Scientist: A lone serine sits between leucines on the helix where this minibinder meets its target, peptidyl-tRNA hydrolase.

The target sequence is: MVFVVNMELSMGPGKIAAQVGHAAIGLYQLMQEKPSQRDLLNQWDEQGAKKVVLQGSNTDQLLELHALALSLELPTYLVQDAGRTQVPAGSHTVLAIMGEEEIVNQVTGQLKLLN

The starting binder is: SREARRQRREVARIARRLVAAAPGLDDDELEALEISATYFGLLVVSVKVAKAEGDEARAADLRRRLRKLGGAMRRRFKAPGLAREIEANIASVN

Modelled complex:
């Protein structure tokens, strides 16, 4: 499971951690609802539930990567924050993507690890 | 501003034409197409703006990204009308 963090929002480490957690839960629930995605989710879980956190430059990049992931038929979830802390309401904070590594790399392969 | 509102209306018009060109999608596919078509429309307008400003490097980068998204959309949604609309929009900004 890959996460793209919106670095433009200047979120502190605790907020980033919470938003990544939200993205992971949201994508997990979405994939469980679809029988065709449940096998991929179970395989990922059996292999140690690997999570990779990447830097996204800004909101526009997250929106573009989200559109591309949808068009590549990759399971994906885009978090919008309620605006309670640090970021405006409706901010796009984290994009989560699941899928075969070579296909996911077409979306996120150019991005750097978070720190 | 009036220019920003005009640009948003053009993005919406492009997106509506793309969605209309792929009839018979289920709710999940329709949602995916609506999101992708909106961002595709944004890229089209952004290329036009970059070209009008004489920013050739930005226009070339945006066209590359437009072709990448358009290609993925054609493969996912597999509608001849949609494919024609995608190619027409890409050609309009070459």
């Amino acid at each position: 499971m890959v996460f793209v963090v919106n670095m433009e929002l200047s979120m502190g480490p605790g907020k980033i951690a919470a938003q990544v957690g939200h993205a992971a839960i949201g994508l997990y629930q979405l994939m469980q609802e679809k029988p065709s995605q449940r096998d991929l989710l179970n395989q990922w879980d059996e292999q140690g539930a690997k999570k990779v956190v990447l830097q996204g430059s800004n909101t526009d990049q997250l929106l573009e990567l989200h559109a591309l992931a949808l068009s590549l038929e990759l399971p994906t979830y885009l978090v919008q924050d309620a605006g309670r802390t640090q970021v405006p309401a409706g901010s796009h904070t984290v994009l989560a993507i699941m899928g075969e590594e070579e296909i996911v790399n077409q979306v996120t392969g150019q991005l750097k690890l978070l720190n | 501003s009036r220019e920003a509102r005009r640009q948003r209306r053009e993005v919406a018009r492009i997106a509506r034409r793309l969605v209309a060109a792929a009839p018979g999608l289920d709710d999940d596919e329709l949602e995916a197409l609506e999101i992708s078509a909106t961002y595709f429309g944004l890229l089209v307008v952004s290329v036009k703006v970059a070209k009008a400003e004489g920013d050739e490097a930005r226009a070339a980068d945006l066209r590359r990204r437009l072709r990448k998204l358009g290609g993925a959309m054609r493969r996912r949604f597999k509608a001849p009308g949609l494919a024609r609309e995608i190619e027409a929009n890409i050609a309009s900004v070459n």

Colleague: That serine is the target's S71, and the binder faces it with its second and third helices. Every structure and binding effect we discuss is computed, not measured.

Scientist: Take the binder mutation K68E. K68 rests against the target's L68 and hydrogen-bonds to the backbone of its Q106.

Colleague: It is predicted to weaken binding greatly, leaving no reliable placement for the binder. Glutamate probably cannot replace lysine as a hydrogen-bond donor.

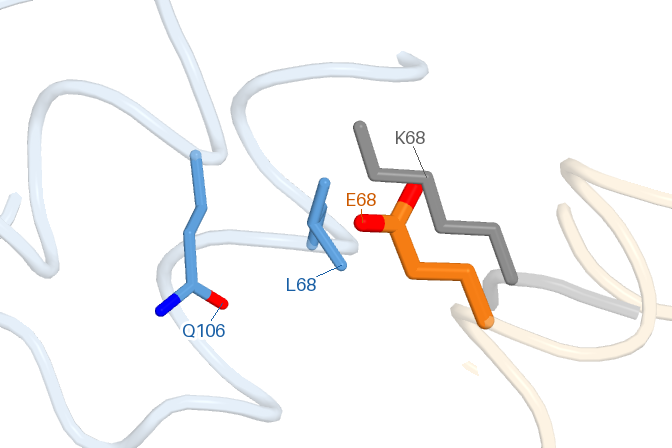
K68E beside target L68 and Q106, with the old side chain gray, the new one orange and target residues blue. Here and below, any dashes link polar atoms that lie close in one sampled model; only those that persist from model to model count as bonds in the text.

Scientist: What about Y39K? Y39 lies against target L63 and E64 and hydrogen-bonds to the backbone of D60.

Colleague: That is a much poorer predicted binder, with an uncertain pose. A charge may sit badly beside the nonpolar L63, even with acids nearby.

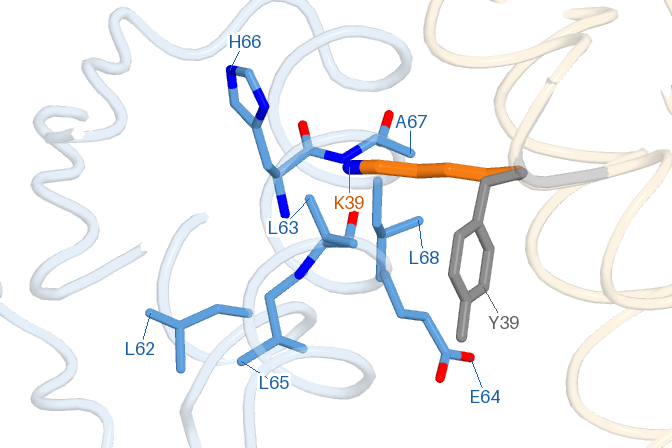
Y39K laid onto the earlier pose, with target L62 through L68.

Scientist: And Y39N, replacing that same tyrosine?

Colleague: It is predicted to bind far better and becomes the incumbent, our best design so far. N39 touches target L63 and A67. Binder L43 gains contact with E64, and K68 with Q106, while D28 loses its salt bridge to K34, and A32 and R65 lose some packing. A smaller, neutral side chain may let the helices settle differently.

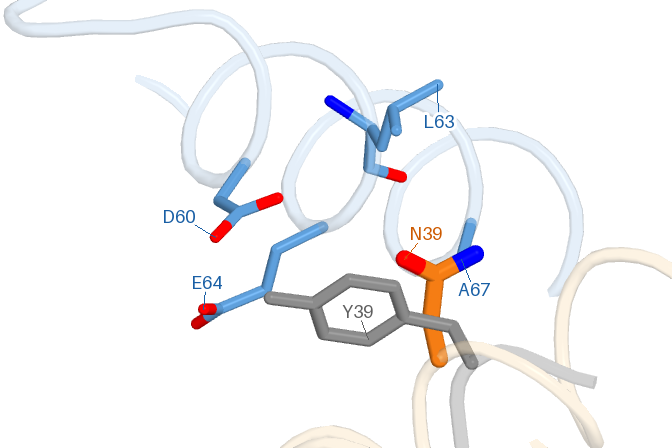
Y39N with target D60, L63, E64 and A67.

Scientist: On that background, L42R? L42 only grazes the target's D60.

Colleague: This is predicted to strengthen binding, so R42 joins N39 in the incumbent. Arginine reaches D60 and forms a salt bridge, the likely source of the gain.

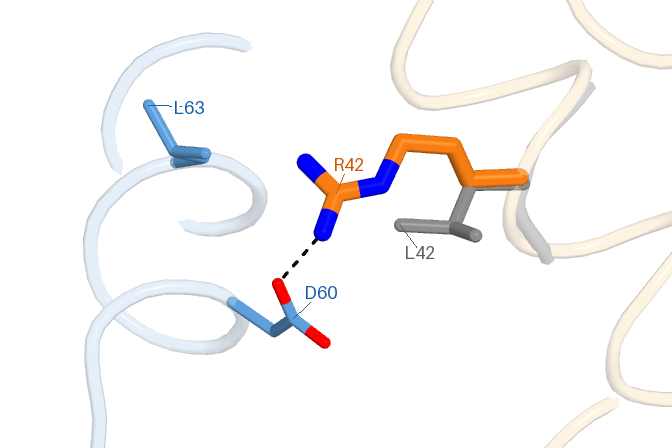
L42R with target D60 and L63.

Scientist: Now I35M, R42K, L69M and R76E together. On the target, I35 touches H66, A67 and L70, R42 pairs with D60, and L69 meets A67 and L68. R76 lies along S71, pairs with E73 and hydrogen-bonds to the L70 backbone.

Colleague: The variant is predicted to bind far worse, with no dependable pose. Placing glutamate near E73 could be repulsive, but no single mutation can be blamed.

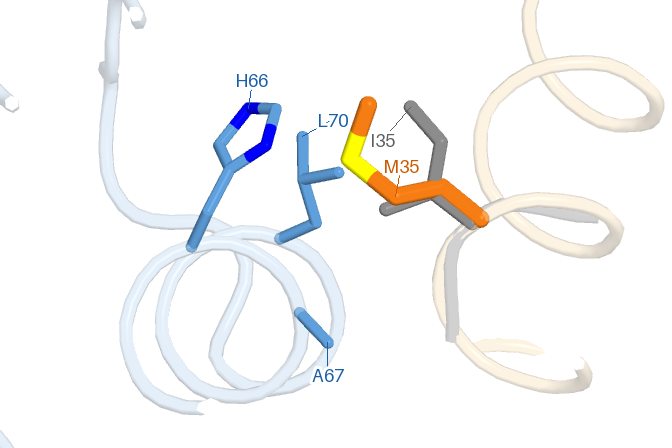
I35M laid onto the earlier pose, with target H66, A67 and L70.

Scientist: How does L43F fare? L43 leans on the target's E64.

Colleague: Predicted binding is much weaker, and the binder's position becomes uncertain. The contacts don't explain why.

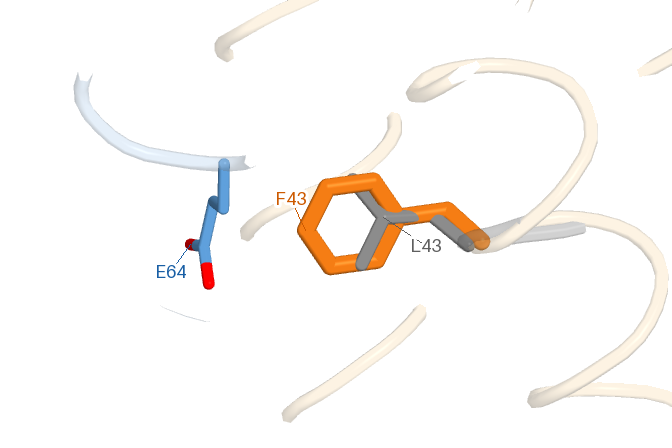
L43F with target E64.

Scientist: R65 makes a salt bridge to the same E64. What does R65Y do?

Colleague: It gives a far poorer predicted binder, without a settled pose. Tyrosine cannot supply the charge pairing, which plausibly matters here.

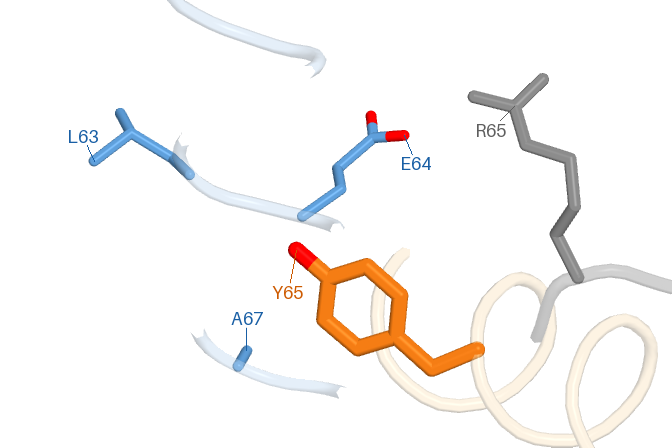
R65Y with target L63, E64 and A67.

Scientist: And N94Q? N94 ends the binder and has no lasting target contact.

Colleague: Predicted binding is essentially unchanged, so the incumbent stays. Q94 makes no stable contact either, which probably explains the indifference.

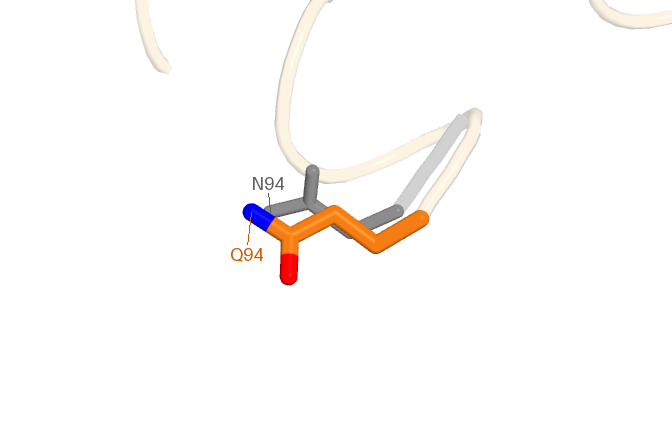
N94Q, with no target residue close enough to draw.

Scientist: Consider A72N. The binder's A72 nestles against target S71 and L72.

Colleague: The mutation is predicted to weaken binding sharply. N72 touches the same residues, but binder S36 loses its hydrogen bond to S71, and N39 loses a contact it has with E64 in the incumbent. With these neighbors, the larger side chain may disturb the fit around S71.

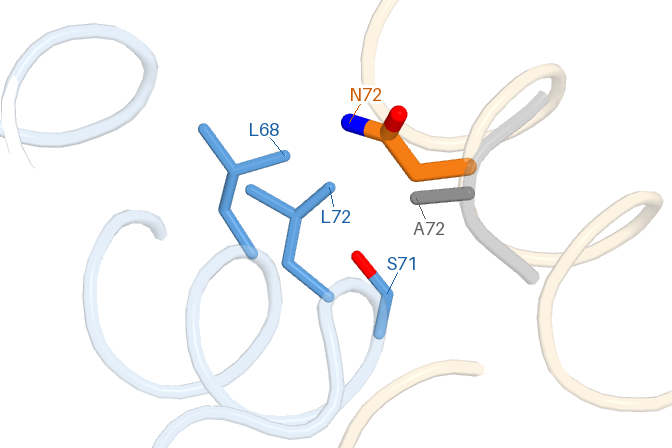
A72N with target L68, S71 and L72.

Scientist: What happens with N39L? N39 sits against target L63, E64 and A67.

Colleague: It is predicted to bind much worse. Leucine keeps those partners, though binder I35 loses touch with H66. Since leucine and asparagine are similar in size, polarity or shape seems to matter too.

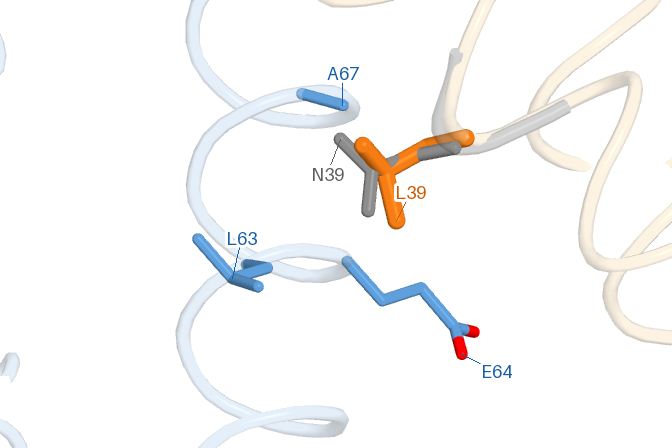
N39L with target L63, E64 and A67.

Scientist: And R76L? R76 has that hydrogen bond to the target's L70 backbone and the salt bridge to E73.

Colleague: Here the predicted loss of binding is large. Leucine still lies against S71 and E73 but makes neither polar interaction, suggesting that nonpolar contact is not enough.

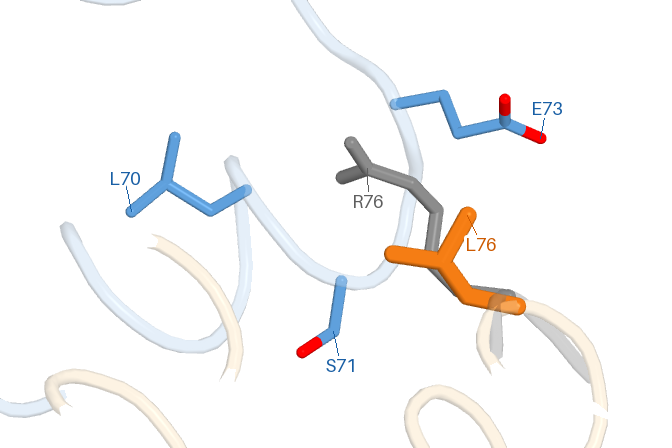
R76L with target L70, S71 and E73.

Scientist: Take S36I, N39Q, L43F and A72N together. S36 hydrogen-bonds to target S71 and the A67 backbone. N39 touches L63, E64 and A67, L43 touches E64, and A72 touches S71 and L72.

Colleague: This variant is a better predicted binder, and all four mutations enter the incumbent. I36 rests on L70 and S71, Q39 on E64 and A67, and F43 on E64, while N72 now hydrogen-bonds to S71. Binder R42 loses its salt bridge, and K68 and L69 lose some packing.

L43F and A72N each weaken predicted binding alone, so context matters. Perhaps replacing S36 frees S71 to pair with N72, but no variant isolates that effect.

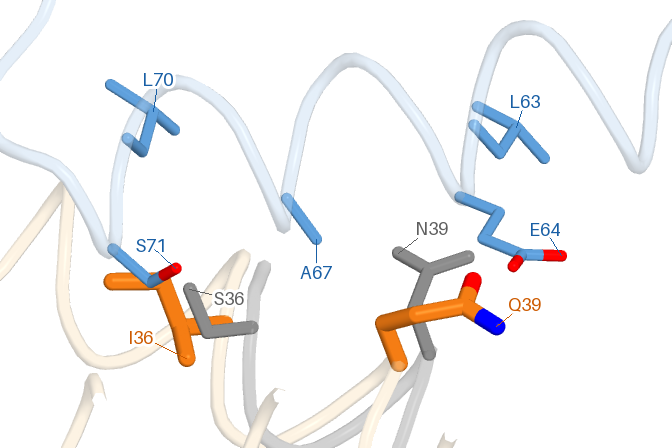
N39Q and S36I with target L63, E64, A67, L70 and S71.

Scientist: From there, I36T, Q39F, F43R and R76K? The first three residues make the contacts you just described, and R76 touches target E73 and bonds to the L70 backbone.

Colleague: The set is predicted to weaken binding severely, and no trustworthy pose emerges. An aromatic ring returning to position 39 might contribute, but the effects cannot be separated.

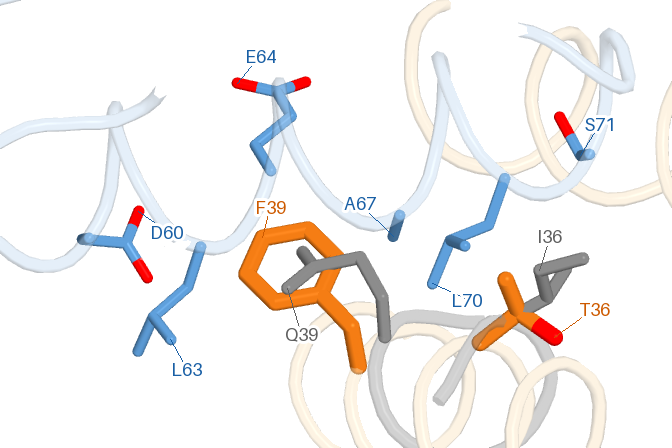
Q39F and I36T with target D60, L63, E64, A67, L70 and S71.

Scientist: How about D28N, F43Y, R65K and L69Y? D28 only brushes target K34, F43 touches E64, R65 pairs with E64, and L69 skims A67, L68 and S71.

Colleague: They make a much poorer predicted binder. N28 stays marginal. Y43 adds a hydrogen bond to E64, and Y69 bonds to the A67 backbone while lying against A67 and L68. K65, however, has no persistent contact. The lost salt bridge may outweigh the new bonds, though any of these mutations could contribute.

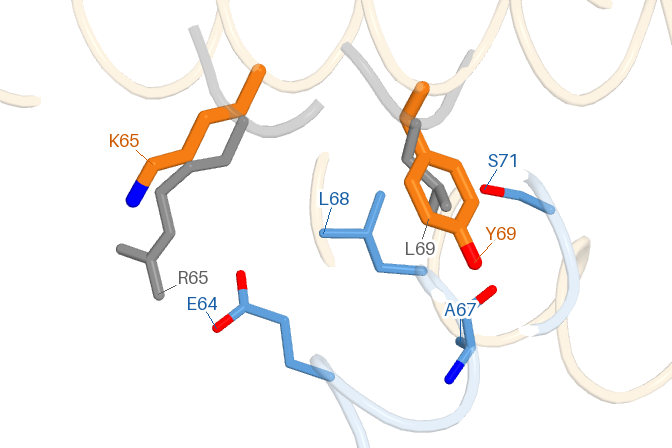
L69Y and R65K with target E64, A67, L68 and S71.

Scientist: And I36T, R42I, R65K and L69Q? I36 covers target L70 and S71, R65 pairs with E64, R42 now just grazes L63, and L69 skims A67, L68 and S71.

Colleague: This is predicted to bind far worse, with no clear placement. I36T and R65K both recur from earlier losing combinations, which makes them suspects without settling the cause.

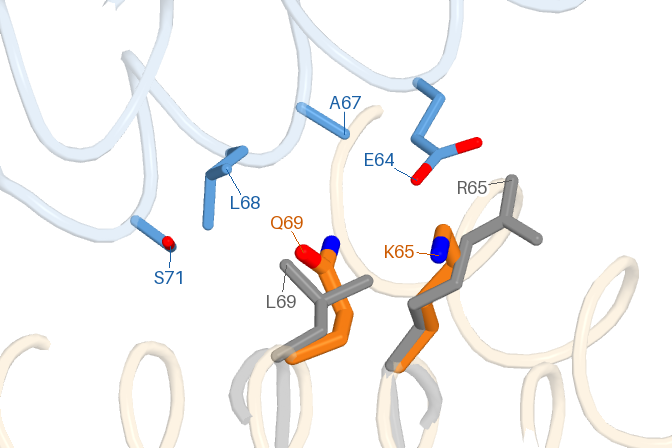
R65K and L69Q laid onto the earlier pose, with target E64, A67, L68 and S71.

Scientist: What does I36H do alone, at that contact with target L70 and S71?

Colleague: Predicted binding falls steeply, and the pose is unreliable. A rigid, polar ring may fit poorly where isoleucine meets L70.

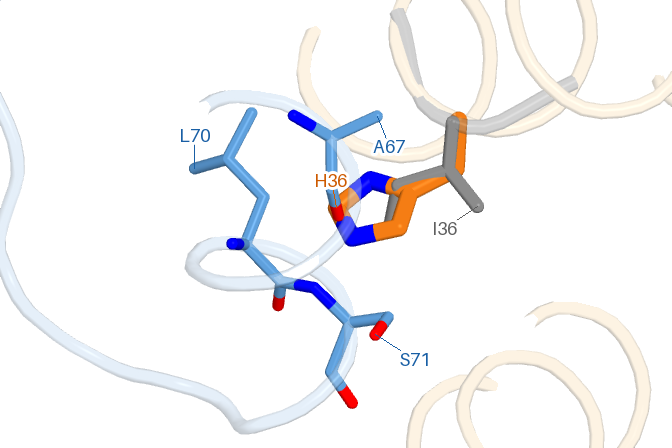
I36H laid onto the earlier pose, with target A67, L70 and S71.

Scientist: And I36F, at the same contact?

Colleague: It too is a far poorer predicted binder, lacking a definite pose. Phenylalanine is nonpolar, so ring size or shape is the likelier problem in both cases.

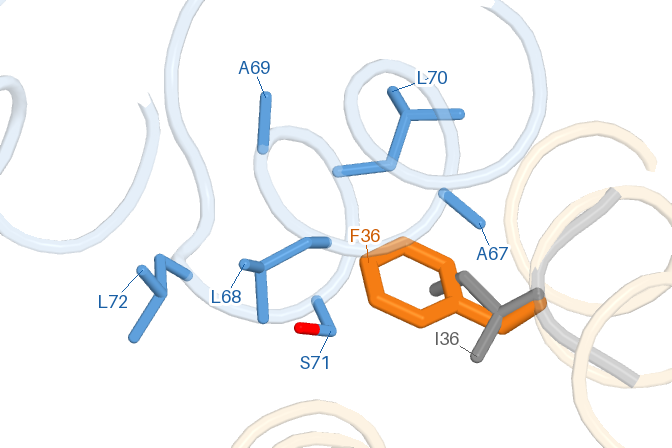
I36F laid onto the earlier pose, with target A67 through L72.

Scientist: Which design is best overall?

Colleague: The incumbent carrying S36I, Y39Q, L42R, L43F and A72N. It is predicted to bind far better than the start, and its modelled interface is well defined.

Its sequence is: SREARRQRREVARIARRLVAAAPGLDDDELEALEIIATQFGRFVVSVKVAKAEGDEARAADLRRRLRKLGGNMRRRFKAPGLAREIEANIASVN

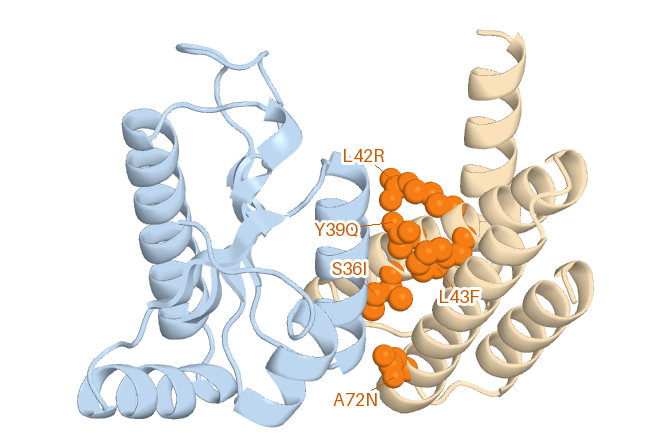
The whole final complex, with the target pale blue, the binder pale orange and side chains that differ from the start as orange spheres.

Scientist: So what does this target want from a binder?

Colleague: The predictions favor aliphatic side chains at binder positions 35 and 36, covering the target's H66, A67, L70 and S71. Position 39 does best with a neutral amide near E64 and A67. F43 against E64 and N72 bonding to S71 are favored only in combination, alongside I36 and Q39.

Around that center they favor long, basic side chains: R65 pairing with E64, K68 bonding to the Q106 backbone, and R76 bonding to the L70 backbone beside E73. R42 helps when it reaches D60, although the best design lacks that salt bridge.

They argue against rings at 36, against tyrosine, lysine or leucine at 39, and against removing the positive charge at 65, 68 or 76.